Design review of a minibinder against a DUF6916 domain

A phenylalanine on one of the target's strands lay in the middle of the site, with several binder side chains gathered around it. The target was a DUF6916 domain-containing protein from Candidatus Koribacter versatilis, and the binder had 91 residues. Every structure and binding effect described here was computed, not measured.

Target sequence: MASATHRDQRGQTVTVAIELSKELFKANLRTVFHFSLGEAGKRDLELMEVTLGKTDPRYETFSLMFRGAREEHLEQRTYDVNHDAIGEFPLFITAVERNDAGTFYEAVFNRLLRAEG

Starting binder: QPLIEEFPLEGGATLTYDRRTGVFEFEVGEFTLGVQKVEDPELFLESLRYVRKRSRKFDEEFARGMSDEDIDALIERNADLIAEAIEEVRR

Co-folded model of the target and the binder:
């Protein structure tokens, strides 16, 4: 679940909860996600891929692949992430590859599907 | 209720749950994986296996004194304890 904050036509602050689905991330491929390092600042990672996991009628499994600078290595932990279209949400990432194009990180979701939906 | 809950595992492995984020985190040596929104132990275990294979090059860089096979064995050795922890959190 992510939270997006914006102002309505009366100028009041409104917070909207947004579900972190595979469709949401697919719509934001090749956009930048801002990972907070607290006082150490922020790091911008680009969402490169959304990969579907094993098919299961009860659960949706998918993973996100992010690319950052080749010379940098973000620790394997949960970060507070902000994205212009999605809002703020926590996300655990782990480095899985490094090559000439950058350092790549994966985030994995196991999301409950409705039994009748 | 503590925000961070720790579940004992065997062989130097640790499983934690963060109630603020909804993340289960498995750790042994330098290998660590957190998975978001976990409600099914079988899918969590599949995620561990999947990422361990993808992290192969980084595992050698980060896994202090443990081979890929040792880490794989610890994932399987702890499968029942992990499932119990996930079911306990779901209660």
């Amino acid at each position: 679940m992510a939270s997006a904050t914006h102002r309505d036509q009366r100028g009041q602050t409104v917070t909207v909860a947004i579900e972190l689905s595979k469709e949401l991330f697919k719509a934001n491929l090749r956009t930048v996600f801002h990972f907070s390092l607290g006082e150490a600042g922020k790091r911008d990672l680009e969402l490169m891929e959304v990969t579907l996991g094993k098919t299961d009628p009860r659960y949706e499994t998918f993973s996100l692949m992010f690319r950052g600078a080749r010379e940098e290595h973000l620790e394997q932990r949960t970060y507070d992430v902000n994205h212009d279209a999605i809002g703020e949400f926590p996300l655990f990432i782990t480095a899985v590859e490094r090559n000439d194009a950058g350092t790549f990180y994966e985030a994995v979701f196991n999301r409950l599907l409705r039994a009748e939906g | 209720q503590p925000l961070i809950e720790e579940f004992p595992l065997e062989g130097g492995a640790t499983l934690t749950y963060d109630r603020r984020t909804g993340v289960f985190e498995f750790e042994v040596g330098e290998f660590t994986l957190g998975v978001q929104k976990v409600e099914d132990p079988e899918l969590f275990l599949e995620s561990l296996r999947y990422v361990r294979k993808r992290s192969r090059k980084f595992d050698e860089e980060f896994a202090r004194g443990m081979s890929d096979e040792d880490i794989d064995a610890l994932i399987e050795r702890n499968a029942d304890l992990i499932a119990e922890a996930i079911e306990e959190v779901r209660r």

That phenylalanine was target F92. The binder's fourth strand ran past it and made backbone hydrogen bonds with target V108 and N110, while its first helix faced target Y59, K54 and E106. Each mutant was built on, and compared with, the best design so far, called the incumbent.

The first mutant combined Q36->E and S55->A. Binder Q36, on the fourth strand, lay against target L91, F92 and F109 and hydrogen-bonded to the backbone of F92, V108 and N110. S55, in a loop, grazed target A95 and V96. After these mutations, the binder was predicted to lose affinity relative to the starting design. E36 kept none of those bonds, and A55 only brushed target Q76 and T94. Glutamate cannot donate side-chain hydrogen bonds to backbone carbonyls, a plausible cause, though the mutations were not separated.

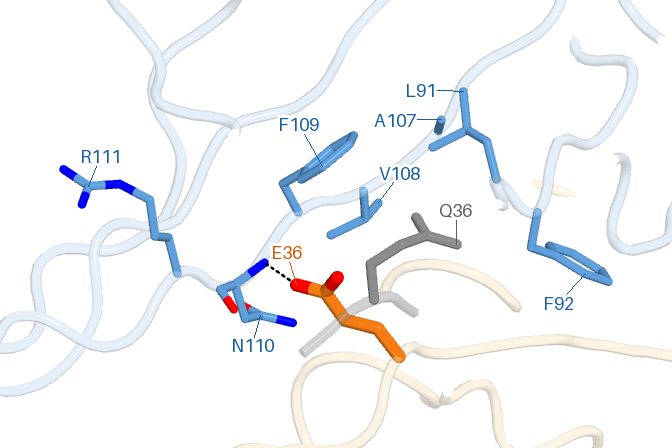
Q36->E near target L91, F92, V108 and F109, with the old side chain gray, the new one orange and target residues blue. These views use one predicted model apiece and draw its polar contacts as dashes; the text follows the consensus of the predictions, so the two can differ.

Y50->R replaced a tyrosine on the first helix that rested on target E106 and hydrogen-bonded to it. With this mutation, the binder was expected to grip the target better. R50 formed a salt bridge with E106, and binder L43 gained a backbone hydrogen bond to target N110. A positive charge probably suited the carboxylate better than a neutral hydroxyl did. This mutant became the incumbent.

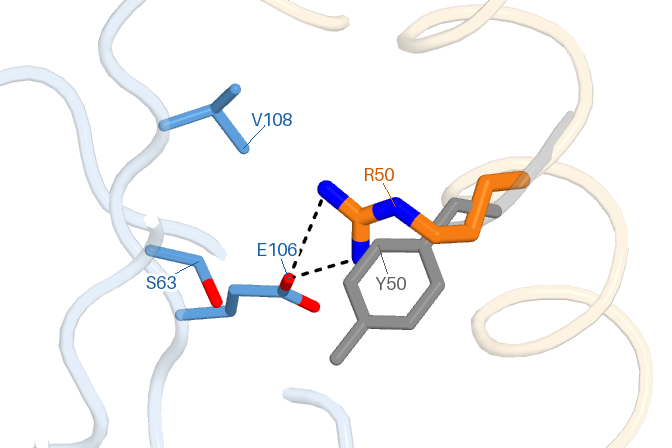
Y50->R with target S63, E106 and V108.

Q36->N shortened the glutamine, which in the incumbent touched target L91 and F109 and bonded to the backbone of P90, V108 and N110. Per the model, it probably impaired recognition of the target. N36 kept the strand pairing and bonded to the backbone of target F92 and V108, while binder V35 lost contact with target N110. The contacts did not clearly explain the loss.

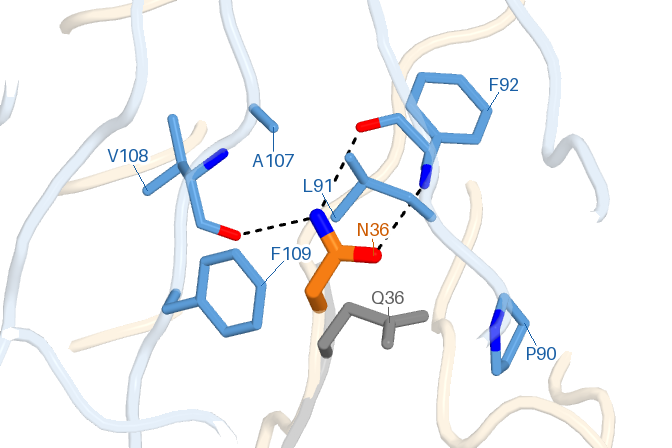
Q36->N with target P90, L91, F92, V108 and F109.

V23->F came with F44->L. Binder V23, on the third strand, lightly touched target T78 and F92, and F44, on the first helix, skimmed target N110. Afterward, the binder showed a large predicted loss in affinity, and no reliable complex emerged. The new ring may have crowded target F92, or the smaller leucine may have loosened the binder's own fold.

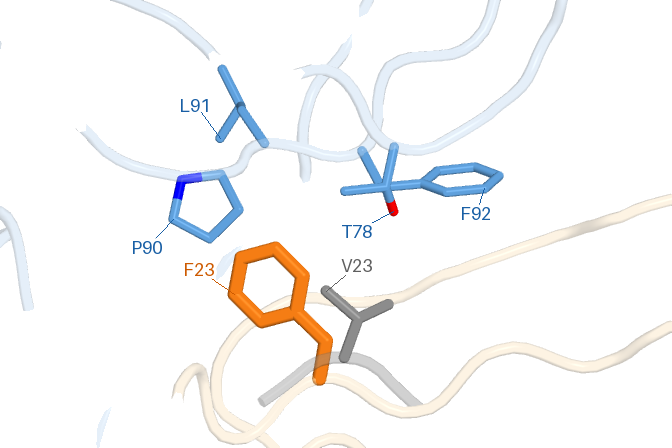
V23->F with target T78, P90, L91 and F92.

V38->H and V51->W enlarged two valines. Binder V38, in the loop after the fourth strand, just reached target N110, and V51, on the first helix, made slight contact with target T94, E106 and V108. With both, the binder was computed to grip far worse, and its placement became uncertain. Either ring could have exceeded the space available.

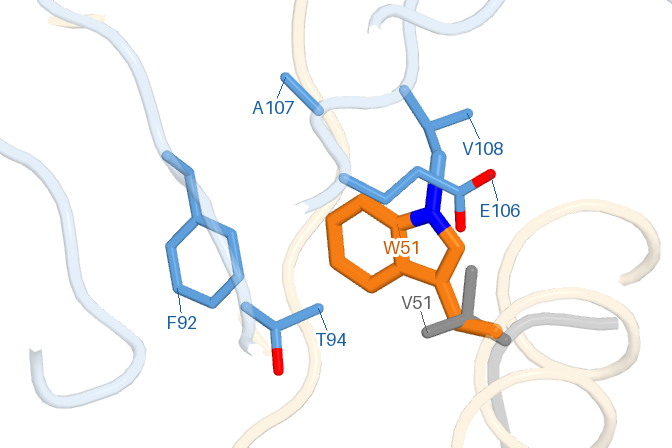
V51->W with target F92, T94, E106 and V108.

T32->R was paired with K37->Q. Binder T32, on the fourth strand, sat against target Q76 and F92, while loop residue K37 brushed target M1, F109, N110 and R111. Per the model, the pair probably enhanced recognition. R32 kept only the Q76 contact, and Q37 settled against target A2, F109 and R111. Removing a positive charge beside target R111 may have helped, but neither mutation was tested alone. Both were carried forward.

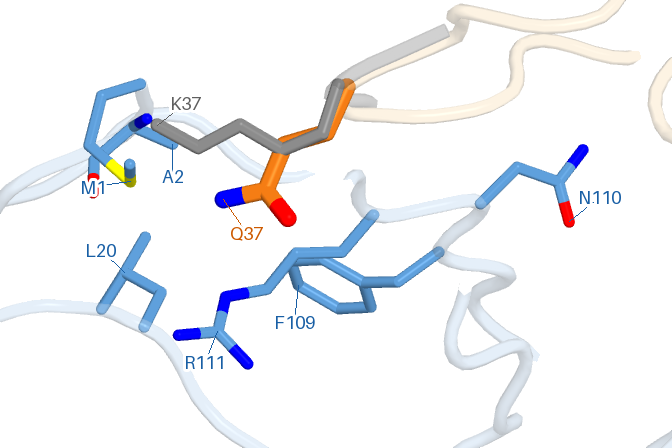
K37->Q with target M1, A2, F109, N110 and R111.

T21->A and V38->A trimmed two loop residues, binder T21 resting on target P90 and V38 at the edge of target N110. After the pair, the binder was predicted to gain affinity over the incumbent. The alanines kept much the same contacts, leaving the gain without an obvious explanation. Smaller side chains may have let the loops settle more easily. Both alanines entered the incumbent.

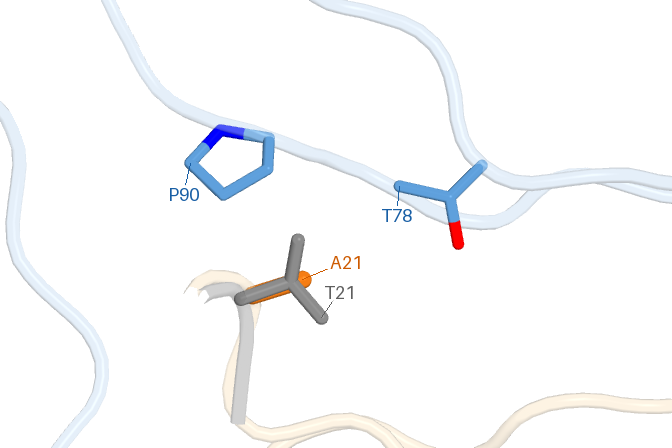
T21->A with target T78 and P90.

F31->Y, L33->E and F44->I came together. On the fourth strand, binder F31 grazed target Q76 and L33 grazed target F92 and T94, while F44 skimmed target N110. With these mutations, the modelled grip was far worse. Y31 stayed marginal, E33 hydrogen-bonded to target Q76 and T94, and I44 had no consistent partner. The new bonds may not have repaid the cost of burying a carboxylate, or the binder's core may have suffered.

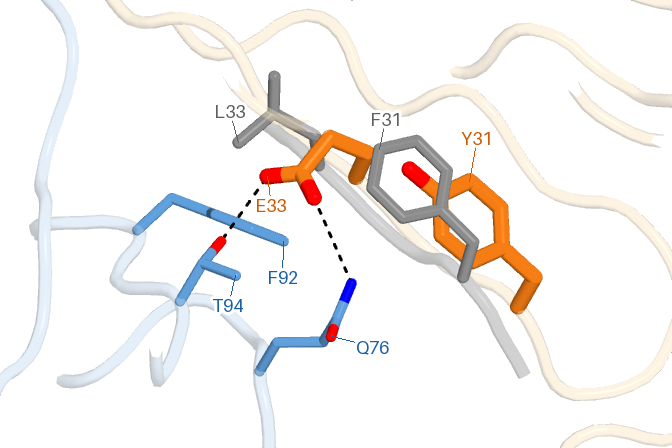
L33->E and F31->Y with target Q76, F92 and T94.

R20->K, G34->A and F58->Y altered separate parts of the interface. Binder loop residue R20 formed a salt bridge with target D80, strand residue G34 lay just by target F92, and loop residue F58 covered target A95 through R98. Per the model, the set probably impaired recognition severely. K20 lost the bridge, A34 pressed against F92, and Y58 added hydrogen bonds to target H73 and R98. The missing bridge and crowding at F92 were both plausible causes.

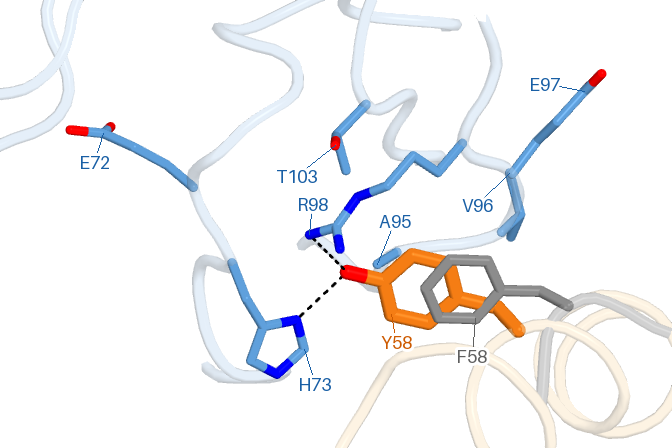
F58->Y with target H73, A95, V96, E97 and R98.

G34->F and R50->V replaced the binder glycine next to target F92 and the arginine paired with target E106. Afterward, predicted affinity fell far below the incumbent's, with no trustworthy binding arrangement. Valine could not form the salt bridge, and a ring at position 34 may have collided with F92. Their shares of the loss were unknown.

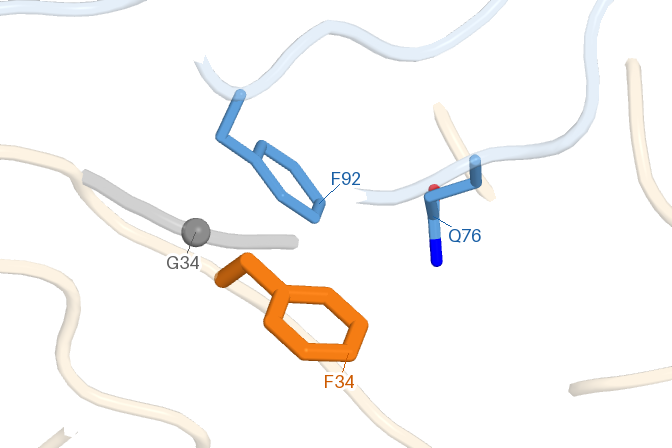
G34->F with target Q76 and F92.

E39->A shortened a binder loop residue that leaned on target L112. With it, the binder was expected to grip about the same. A39 touched target Y59 instead, suggesting that the glutamate had contributed little. The incumbent stayed.

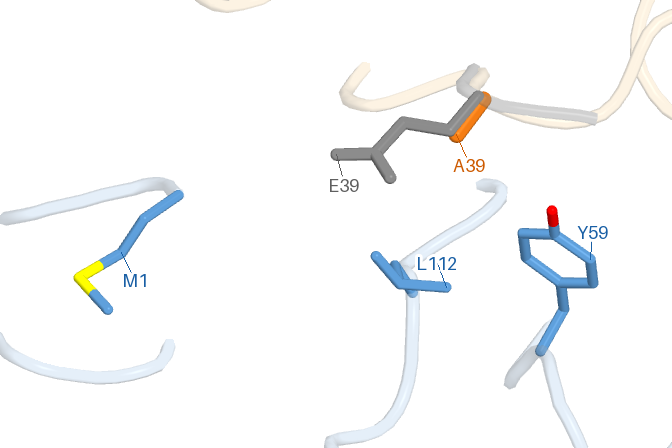
E39->A with target M1, Y59 and L112.

The next mutant carried Q36->N, D40->N and V51->L. Binder Q36 touched target L91 and F109 and bonded to the backbone of F92, V108 and N110. Loop residue D40 rested on target Y59, near the like charge of target D56, and V51 only skirted target T94, V96, E106 and V108. Per the model, the combination probably enhanced recognition. N36 added a bond to the V108 backbone, N40 kept the Y59 contact without the charge, and L51 fitted against E106 and V108. Since Q36->N alone had been unfavorable earlier, relieved repulsion or better filling was the likelier source, though neither was isolated. All three were carried forward.

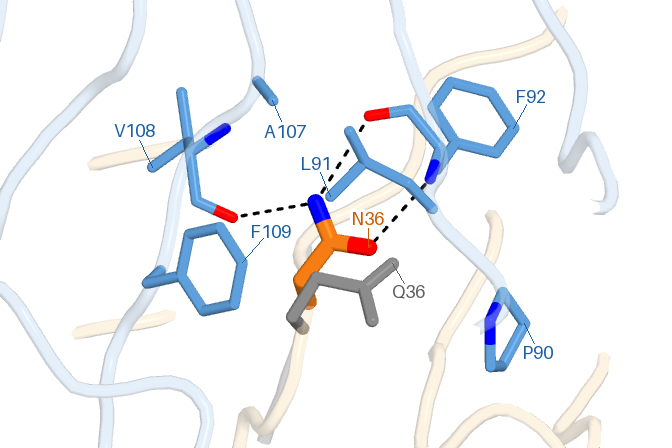
Q36->N with target P90, L91, F92, V108 and F109.

E39->A was then combined with F58->A. Binder E39 lay on target L112, and F58 on target H73, A95, E97 and R98. After both, the binder showed predicted parity with the incumbent, which was retained. A39 made only faint contacts and A58 no lasting ones, while binder S55 gained a hydrogen bond to target Q76. The ring appeared dispensable here despite its broad footprint.

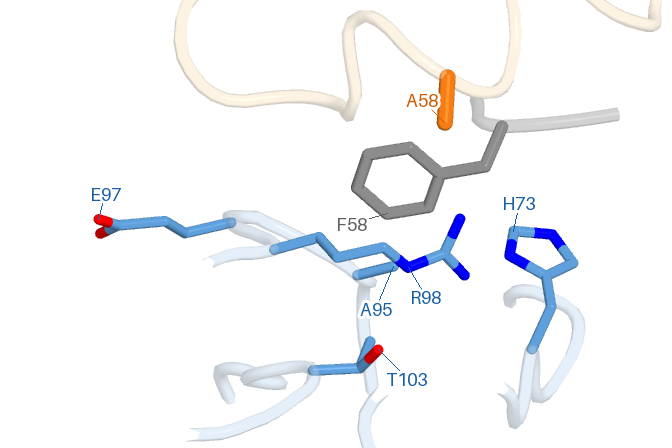
F58->A with target H73, A95, E97 and R98.

N36->L and L51->Y changed the binder asparagine bonded to the backbone of target F92 and V108, and the leucine against target E106 and V108. With these, the computed grip was far worse. L36 kept the strand pairing but lost the side-chain hydrogen bonds, and Y51 touched the same residues as the leucine had. Backbone groups left without partners, an oversized ring, or both could have been responsible.

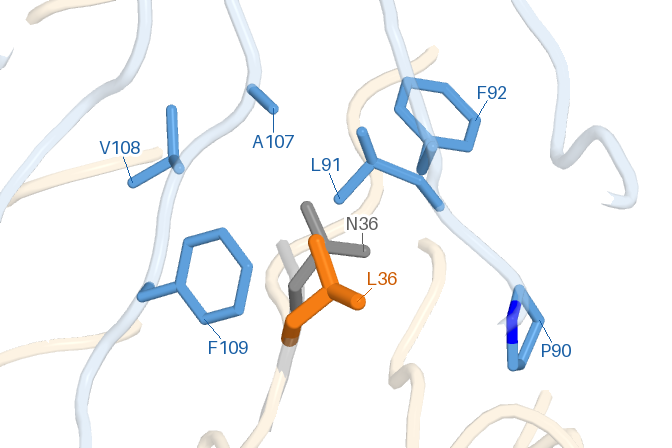
N36->L with target P90, L91, F92, V108 and F109.

F58->A was joined by D59->E in the same loop. Binder F58 spanned target H73, A95, E97 and R98, and D59 just reached H73. Per the model, the pair probably impaired recognition. A58 touched target A95 and V96, and E59 had no stable contact. The earlier tolerance of F58->A pointed toward D59->E or the combination, but the contacts offered no clear mechanism.

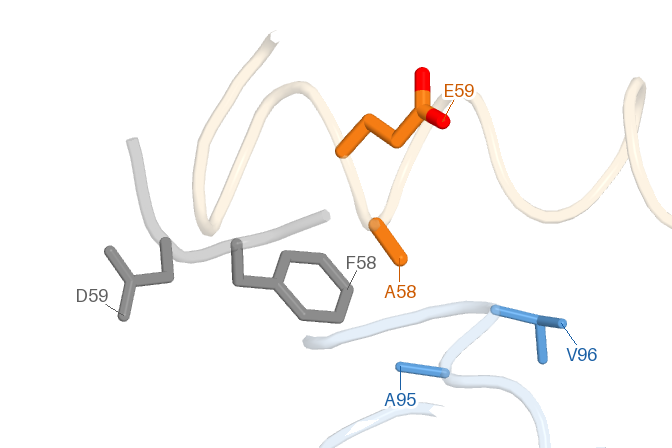
F58->A and D59->E near target A95 and V96, with the old binder laid onto the new pose.

F31->L changed a residue on the fourth strand that only brushed target Q76. Afterward, predicted affinity was level with the incumbent's, and the mutation was not kept. L31 made the same slight contact, suggesting that the interface did not need an aromatic ring there.

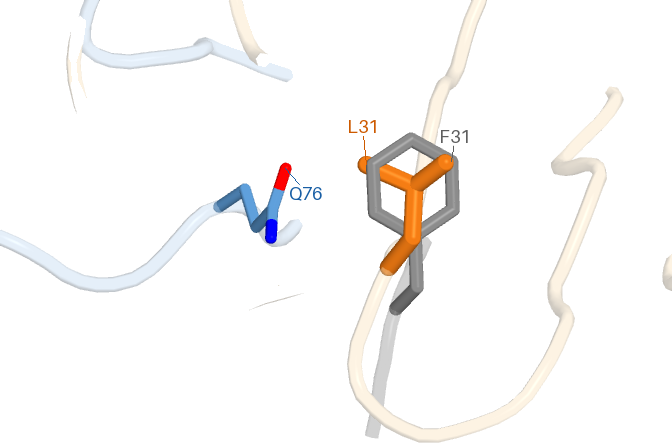
F31->L with target Q76.

A38->V restored the original valine in the binder loop, where alanine grazed target N110. With it, the binder was predicted to grip worse. V38 touched N110 just as lightly, but binder L43 lost target T61, and binder R56 lost its backbone bond to target A95. The branched side chain may have shifted the loop and the helix after it. The result supported a role for V38->A in the earlier gain.

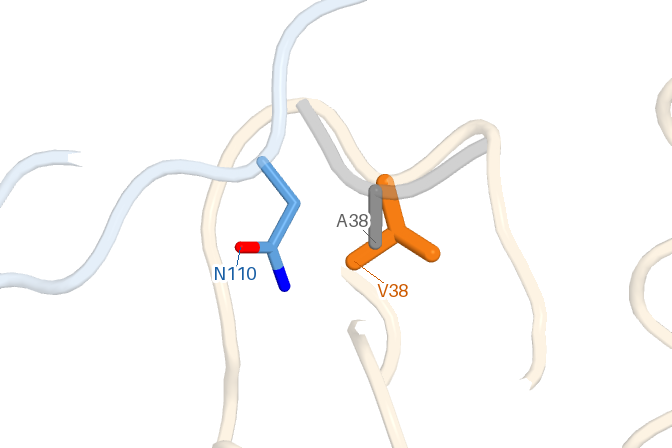
A38->V with target N110.

E30->K accompanied V35->I. Binder loop residue E30 had no regular partner on the target, and V35, on the fourth strand, sat against target V108 and N110. Per the model, the pair probably left recognition intact, so the incumbent stood. K30 remained free and I35 kept both contacts, apparently with room for its extra carbon.

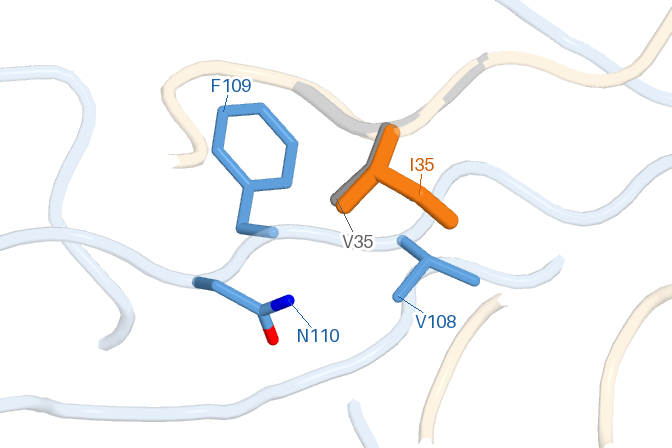
V35->I with target V108, F109 and N110.

E39->A was tried alone on the current incumbent, where the glutamate still touched target L112. After it, the binder again showed predicted parity. A39 merely skimmed target Y59 and N110, consistent with a side chain that mattered little. The mutation was not adopted.

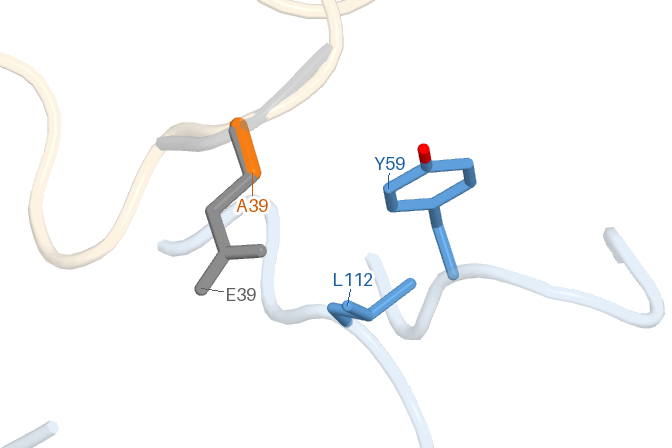
E39->A with target Y59 and L112.

The best design overall carried T21->A, T32->R, Q36->N, K37->Q, V38->A, D40->N, Y50->R and V51->L. Its predicted binding was far better than that of the starting design, and its interface was modelled with confidence.

Final binder: QPLIEEFPLEGGATLTYDRRAGVFEFEVGEFRLGVNQAENPELFLESLRRLRKRSRKFDEEFARGMSDEDIDALIERNADLIAEAIEEVRR

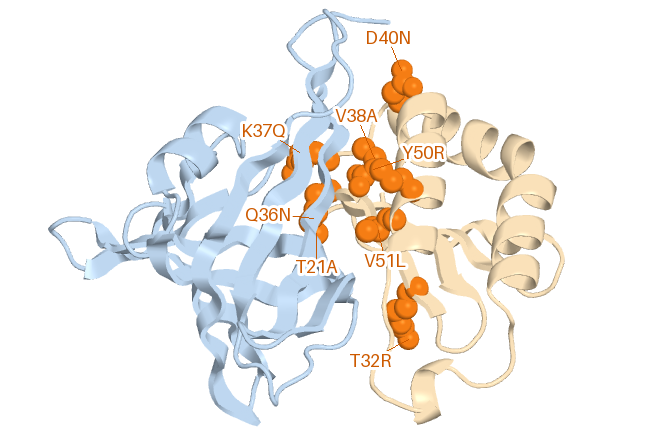
The final complex, with the target pale blue, the binder pale orange and side chains that differ from the start as orange spheres.

The predictions favored a binder strand paired with the backbone of target V108 and N110, with an amide at binder position 36 to bond to the backbone near target F92. Glutamine and asparagine each served, depending on the surrounding sequence, whereas mutants with glutamate or leucine there fared worse. Arginine at binder 50, facing target E106, and alanine at binder 38, beside target N110, had the most direct support from single mutations.

With less certainty, the predictions favored arginine at binder 20 for target D80, neutral amides at binder 37 and 40 near target R111 and D56, and medium aliphatic side chains at binder 35 and 51 against target V108. Binder positions 31, 39 and 58 tolerated smaller residues. The changes to avoid, each seen only alongside other mutations, were aromatic rings at binder 23, 38 and 51, a carboxylate at 33, replacement of F44, and any side chain in place of G34, next to target F92.